Side-chain swaps in a minibinder against ribosomal protein L30e

The target is the archaeal 50S ribosomal protein L30e.

Target sequence: MVDVGRVLKTTLRDGKVVIGLKKVRNAINEGSAKMVVIARNCPQREKLQKAISDKGVSCYEYPGTGVDLGYICGKPFSISTFAVIDAGGTDILKLAKKKII

Starting binder sequence: GDEEEKRVVRRFLREVERLRRRGASPRTVFRLLYRYGGEFAALGATEDDELVVIAQMAAFALIAGDERAYRRFARRARRRLRQ

In silico complex, binder last:
């Protein structure tokens, strides 16, 4: 069974991420984002999801709030969204839903 | 705008300090974080907002039992509220 919290925390440790709505949007636009993680109550969620879709970037919708996401990632603040630039050998990219046609 | 955000941050910090003085459990402080986290998100005040981040750091320090970090972050947040 995949421990989502463990995968998220190890990716922040071993990989490269950017945290926050502005930095995530920039990473999507630059083409550097391999995946975006979005908390349930992320502000401007629909706009962000459209940008992710338009650029073909993978997305994982974390079921908890930004406070939950920040806590499980080991940060002393809420995280509404973050982008994975480099997975650092973790399985984080496997969290993304597969498109079924 | 900024004034509504500052009002919410002031209220949040007062509640955190009240919980600290009472010796409230980490669970109680975490419930407060959940409530205000929702209010901050509704205002669009995210982790890009330095004032909100520092205020939340104070509450997380209290959850961790780190009194020195709590005092440092609470003081920094209050200083920014005066600007």
């Amino acid at each position: 069974m995949v421990d989502v919290g463990r995968v998220l925390k190890t990716t922040l440790r071993d990989g490269k991420v950017v945290i926050g709505l502005k930095k995530v949007r920039n990473a999507i636009n630059e083409g550097s984002a391999k995946m975006v993680v979005i908390a349930r109550n992320c502000p401007q969620r629909e706009k962000l999801q459209k940008a992710i879709s338009d650029k073909g970037v993978s997305c994982y919708e974390y079921p908890g709030t930004g406070v939950d996401l920040g806590y499980i990632c080991g940060k002393p603040f809420s995280i509404s969204t973050f982008a994975v630039i480099d997975a650092g050998g973790t399985d984080i990219l496997k969290l993304a839903k597969k498109k079924i046609i | 705008g900024d004034e509504e955000e500052k009002r919410v941050v002031r209220r949040f910090l007062r509640e955190v300090e009240r919980l600290r003085r009472r010796g409230a459990s980490p669970r109680t402080v975490f419930r407060l974080l959940y409530r205000y986290g929702g209010e901050f998100a509704a205002l669009g005040a995210t982790e890009d907002d330095e004032l909100v981040v520092i205020a939340q750091m104070a509450a997380f320090a209290l959850i961790a039992g780190d009194e020195r970090a709590y005092r440092r972050f609470a003081r920094r947040a209050r200083r920014r509220l005066r600007q």

Nothing here is measured; structures and binding effects alike are computational predictions.

Is the binder swap F30I predicted to enhance affinity, reduce it, or be neutral? Reduce it, greatly. In the parent, meaning the best design so far, F30 on helix 2 rests against target Y71. The variant cannot be placed reliably, but a shorter, branched isoleucine probably covers that ring poorly.

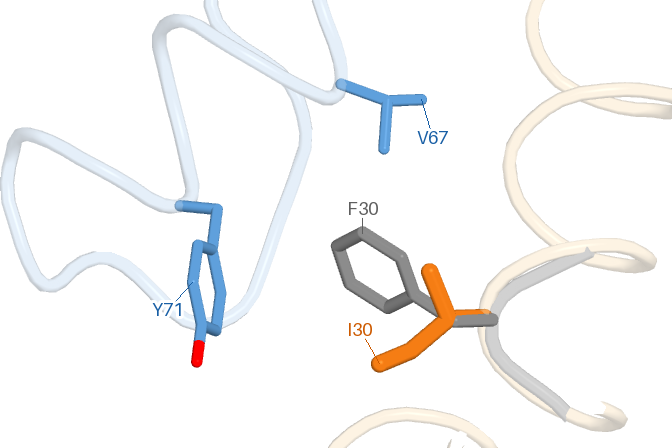
F30I overlaid on the parent's pose, with the old side chain gray, the new one orange, and target V67 and Y71 blue. Dashes in these pictures mark polar contacts in a single prediction; the text goes by what most predictions agree on, which may be fewer bonds.

Is V53I/F60V predicted to improve on the parent? No, it is a long step backward. Both helix 3 residues originally touch target F77, and F60 also meets target P76. No dependable complex emerges. Losing a ring may uncover this hydrophobic loop, though either swap could be responsible.

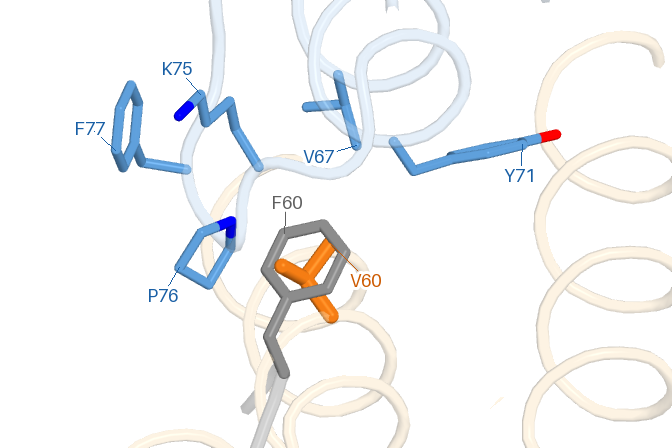
F60V beside target Y71, P76 and F77.

Does F30V/F60I tend to improve or spoil modelled binding? It tends to spoil it. Smaller side chains replace the rings facing target Y71, P76 and F77, and the new pose is uncertain. The contacts do not explain why this costs less than F30I alone.

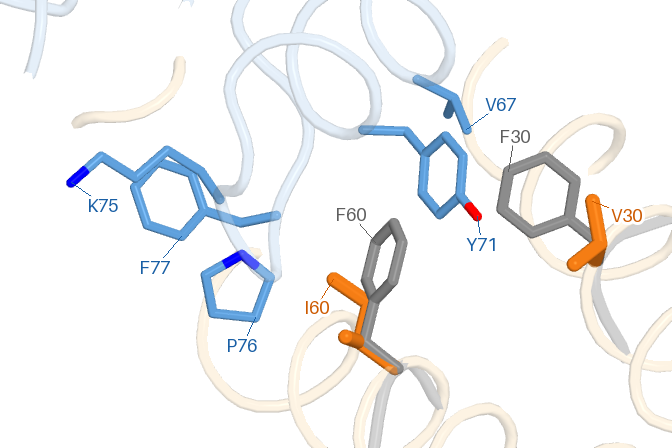
F30V/F60I on the parent's pose, near target Y71, P76 and F77.

Is Y34Q/G37I expected to hold the target more firmly than the parent does? No, far less firmly. Binder Y34 lies against target V67 and hydrogen-bonds to D68, while binder G37 grazes target N41 and V67. Glutamine may lose packing or isoleucine may crowd the interface; no trustworthy pose settles it.

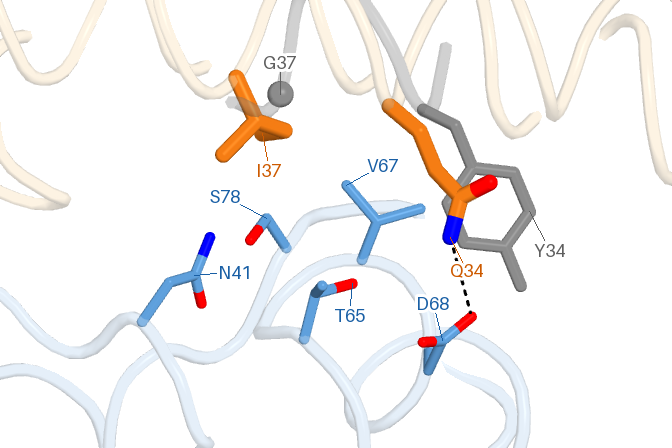
Y34Q/G37I with target N41, V67 and D68.

How would you classify the predicted effect of F30M/E47Y? Strongly affinity-reducing. Binder E47 nestles among target I19, G20, I79 and S80, hydrogen-bonding to the backbone of G20, S80 and T81. Tyrosine probably cannot reproduce that network, but the binder's F30 ring is also gone and the complex is unresolved.

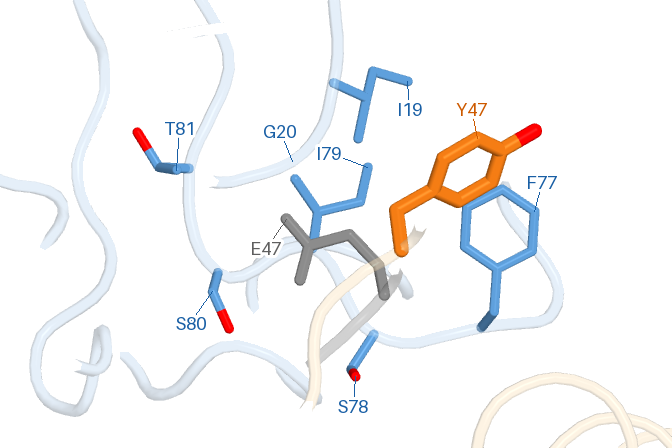
E47Y among target I19, G20, S80 and T81.

Would Q56E be a predicted improvement on the parent? Yes, and it becomes the new parent. On helix 3, glutamate keeps glutamine's hydrogen bonds to target S78 and its backbone, while losing contact with F77. A charged acceptor may strengthen those bonds. Elsewhere, binder L33 gains contact with target V67, while hydrogen bonds to target D68 and G20 disappear.

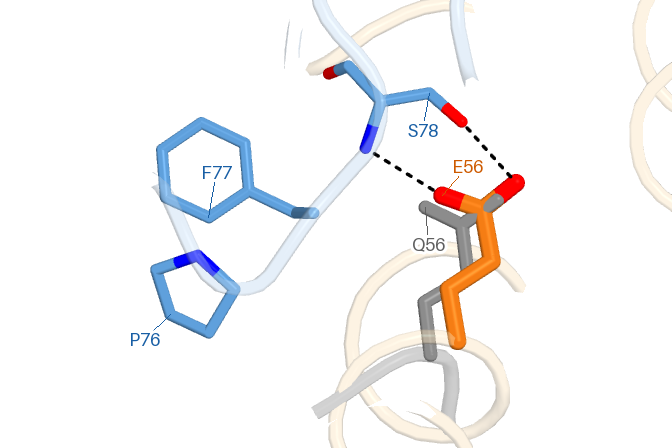
Q56E next to target P76, F77 and S78.

Does E56F improve or spoil computed binding? It spoils it badly. Phenylalanine's side chain cannot hydrogen-bond to target S78, and the design finds no convincing placement. Since glutamine and glutamate both fare better, this position appears to need a polar acceptor.

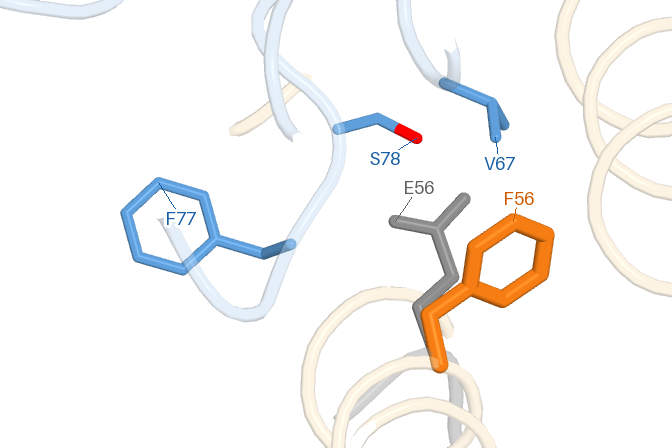
E56F superimposed on the parent's pose, by target F77 and S78.

Does A41S/G44Y leave the target more firmly bound in the prediction? No, much less firmly. Binder A41 sits against target N41, and the binder's loop residue G44 just brushes target P43. The new arrangement is unclear; added polarity, added bulk or lost glycine flexibility could each contribute.

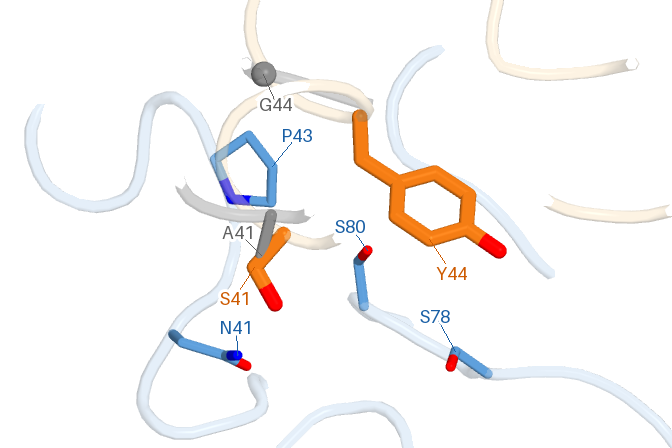
A41S/G44Y on the parent's pose, facing target N41 and P43.

Is L33V computed to be affinity-enhancing, affinity-reducing, or neutral? Affinity-enhancing, so it joins Q56E in the parent. Valine on helix 2 touches target V67, as leucine does. Binder E47 and E56 pick up contacts with target I19 and F77 respectively, while binder F60 leaves target Y71. The smaller side chain may let the binder settle differently.

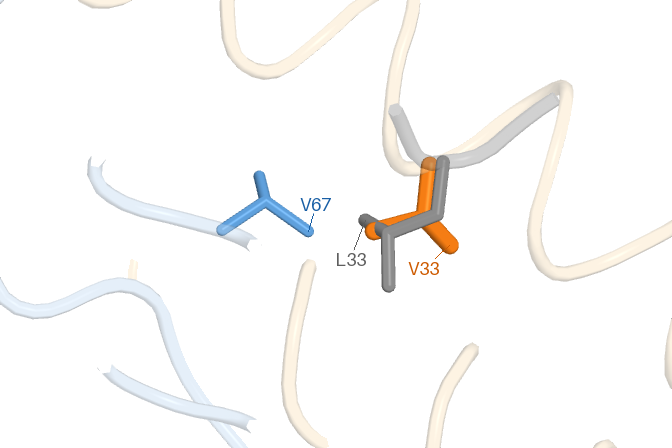
L33V against target V67.

Is D48Y predicted to be a step forward? No, a large step backward. The binder's loop aspartate hydrogen-bonds to the backbone of target K22, near the start of a helix, where short carboxylates often suit exposed amides. Tyrosine probably cannot fit that role, though its position is uncertain.

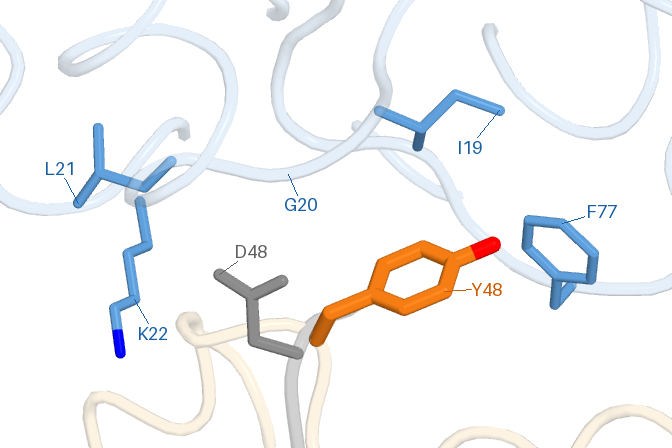
D48Y near target G20, L21 and K22.

Should we expect E47G to improve or spoil binding? To spoil it severely. Glycine only skims target I19, G20 and S78, and the hydrogen bonds to S80 and T81 vanish. Binder T46 also loses target P43. This single swap suggests that the glutamate anchors the binder's loop.

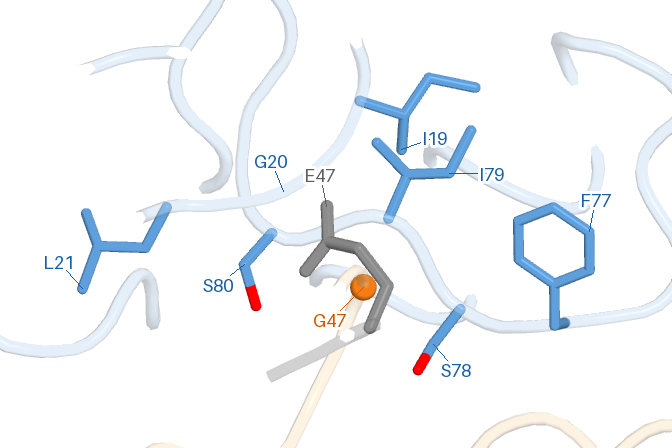
E47G with target I19, G20, S78 and S80.

Does D48R give a firmer modelled grip than the parent's? No, a far weaker one, with no well-defined complex. Arginine is long and positive, ill suited to replacing aspartate at the target K22 backbone. Together with D48Y, this points to a need for a short acceptor.

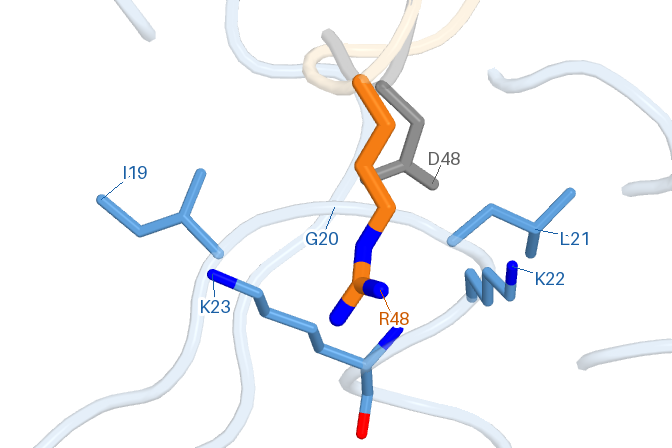
D48R overlaid on the parent's pose, beside target L21, K22 and K23.

Which way does M57R shift predicted affinity, if at all? Sharply downward. Methionine on helix 3 lies against target P76. Arginine would bring a charge to that nonpolar ring, a plausible penalty, although the variant's contacts cannot be assigned.

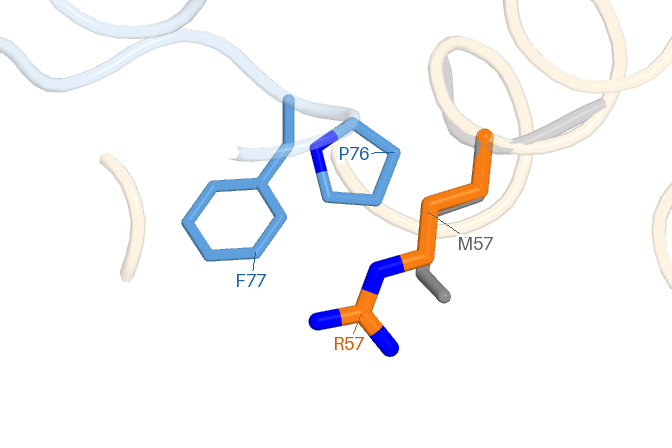
M57R on the parent's pose, by target P76 and F77.

Is A41W computed to improve on the parent? No, it falls far behind. Alanine on helix 2 already reaches target N41, so tryptophan may simply have no room. No reliable structure is available to confirm the crowding.

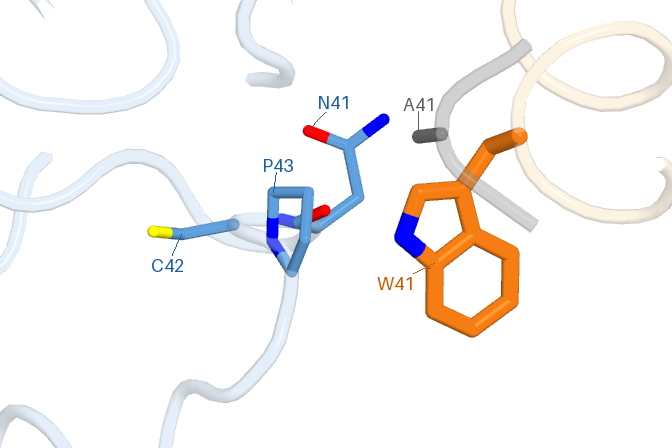
A41W alongside target N41, C42 and P43.

Does V33L/Y34R tend to improve or spoil predicted binding? It tends to improve it, and both swaps carry forward. Leucine still touches target V67. Arginine trades tyrosine's contacts with target T65 and V67, and its hydrogen bond to D68, for a salt bridge with D68. Binder F60 regains target Y71, while binder V53 leaves target F77 and hydrogen bonds to the target backbone at T81 and K22 drop out. This design differs from the earlier, lower-ranked Q56E design only by Y34R, so the charge pair is a likely source of the gain.

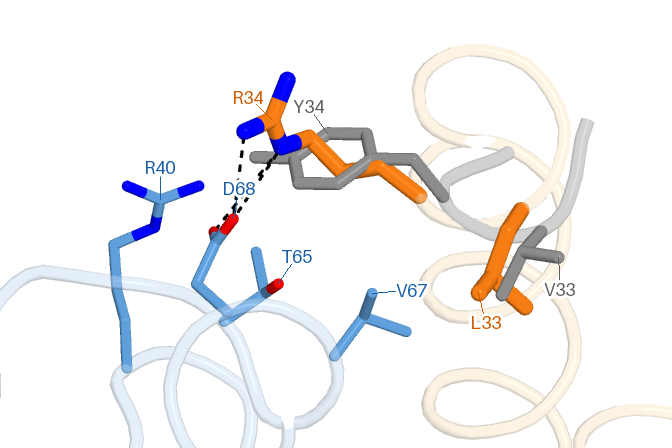
V33L/Y34R facing target T65, V67 and D68.

Is G44D expected to leave the target more firmly bound? No, less firmly, so the parent stays. Glycine grazes target P43, and aspartate only grazes P43 and Q44. Binder E47 and D48 even recover hydrogen bonds to the target backbone, so the contacts do not explain the decline. Perhaps the loop prefers glycine's flexibility.

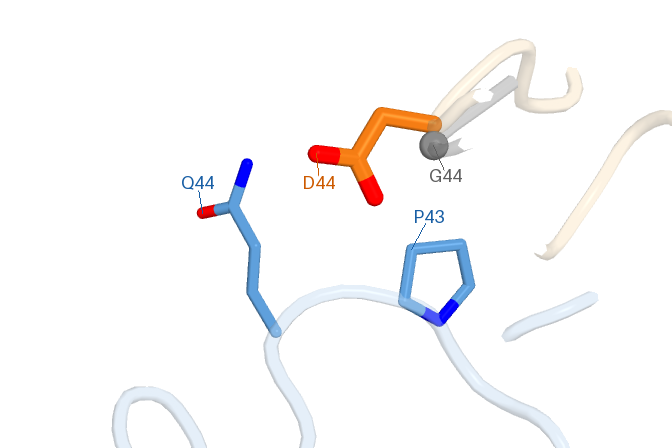
G44D near target P43 and Q44.

The best design overall is Y34R/Q56E, with L33 restored, and it is predicted to bind far better than the start.

Final binder sequence: GDEEEKRVVRRFLREVERLRRRGASPRTVFRLLRRYGGEFAALGATEDDELVVIAEMAAFALIAGDERAYRRFARRARRRLRQ

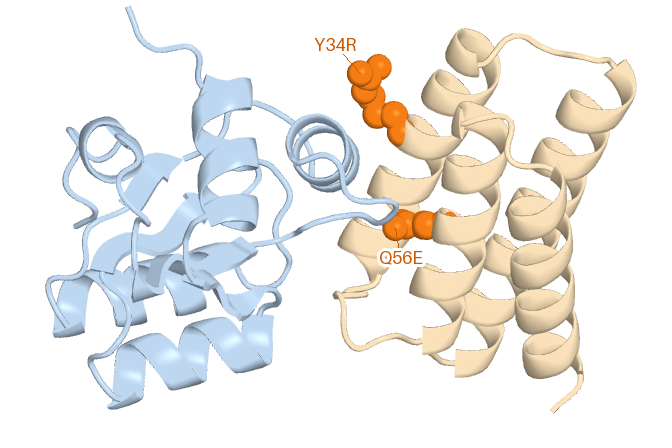
The final complex, with the target pale blue, the binder pale orange, and the Y34R/Q56E side chains as orange spheres.

For this target, the predictions favor well-placed charges around a hydrophobic patch. Binder positions 47 and 56 prefer glutamate, reaching target S80 and S78, and binder position 34 prefers arginine opposite target D68. Aspartate appears worth keeping at binder position 48, although its hydrogen bond comes and goes.

They also favor aromatic F30 and F60 and nonpolar M57 on the binder, covering target V67, Y71, P76 and F77, though F60 is never changed alone. Binder position 33 accepts valine or leucine, while 41 and 44 seem best left as alanine and glycine. They argue against shrinking the rings, putting a charge against target P76, enlarging the small residues, or replacing the acidic anchors with aromatic or basic side chains, or with glycine.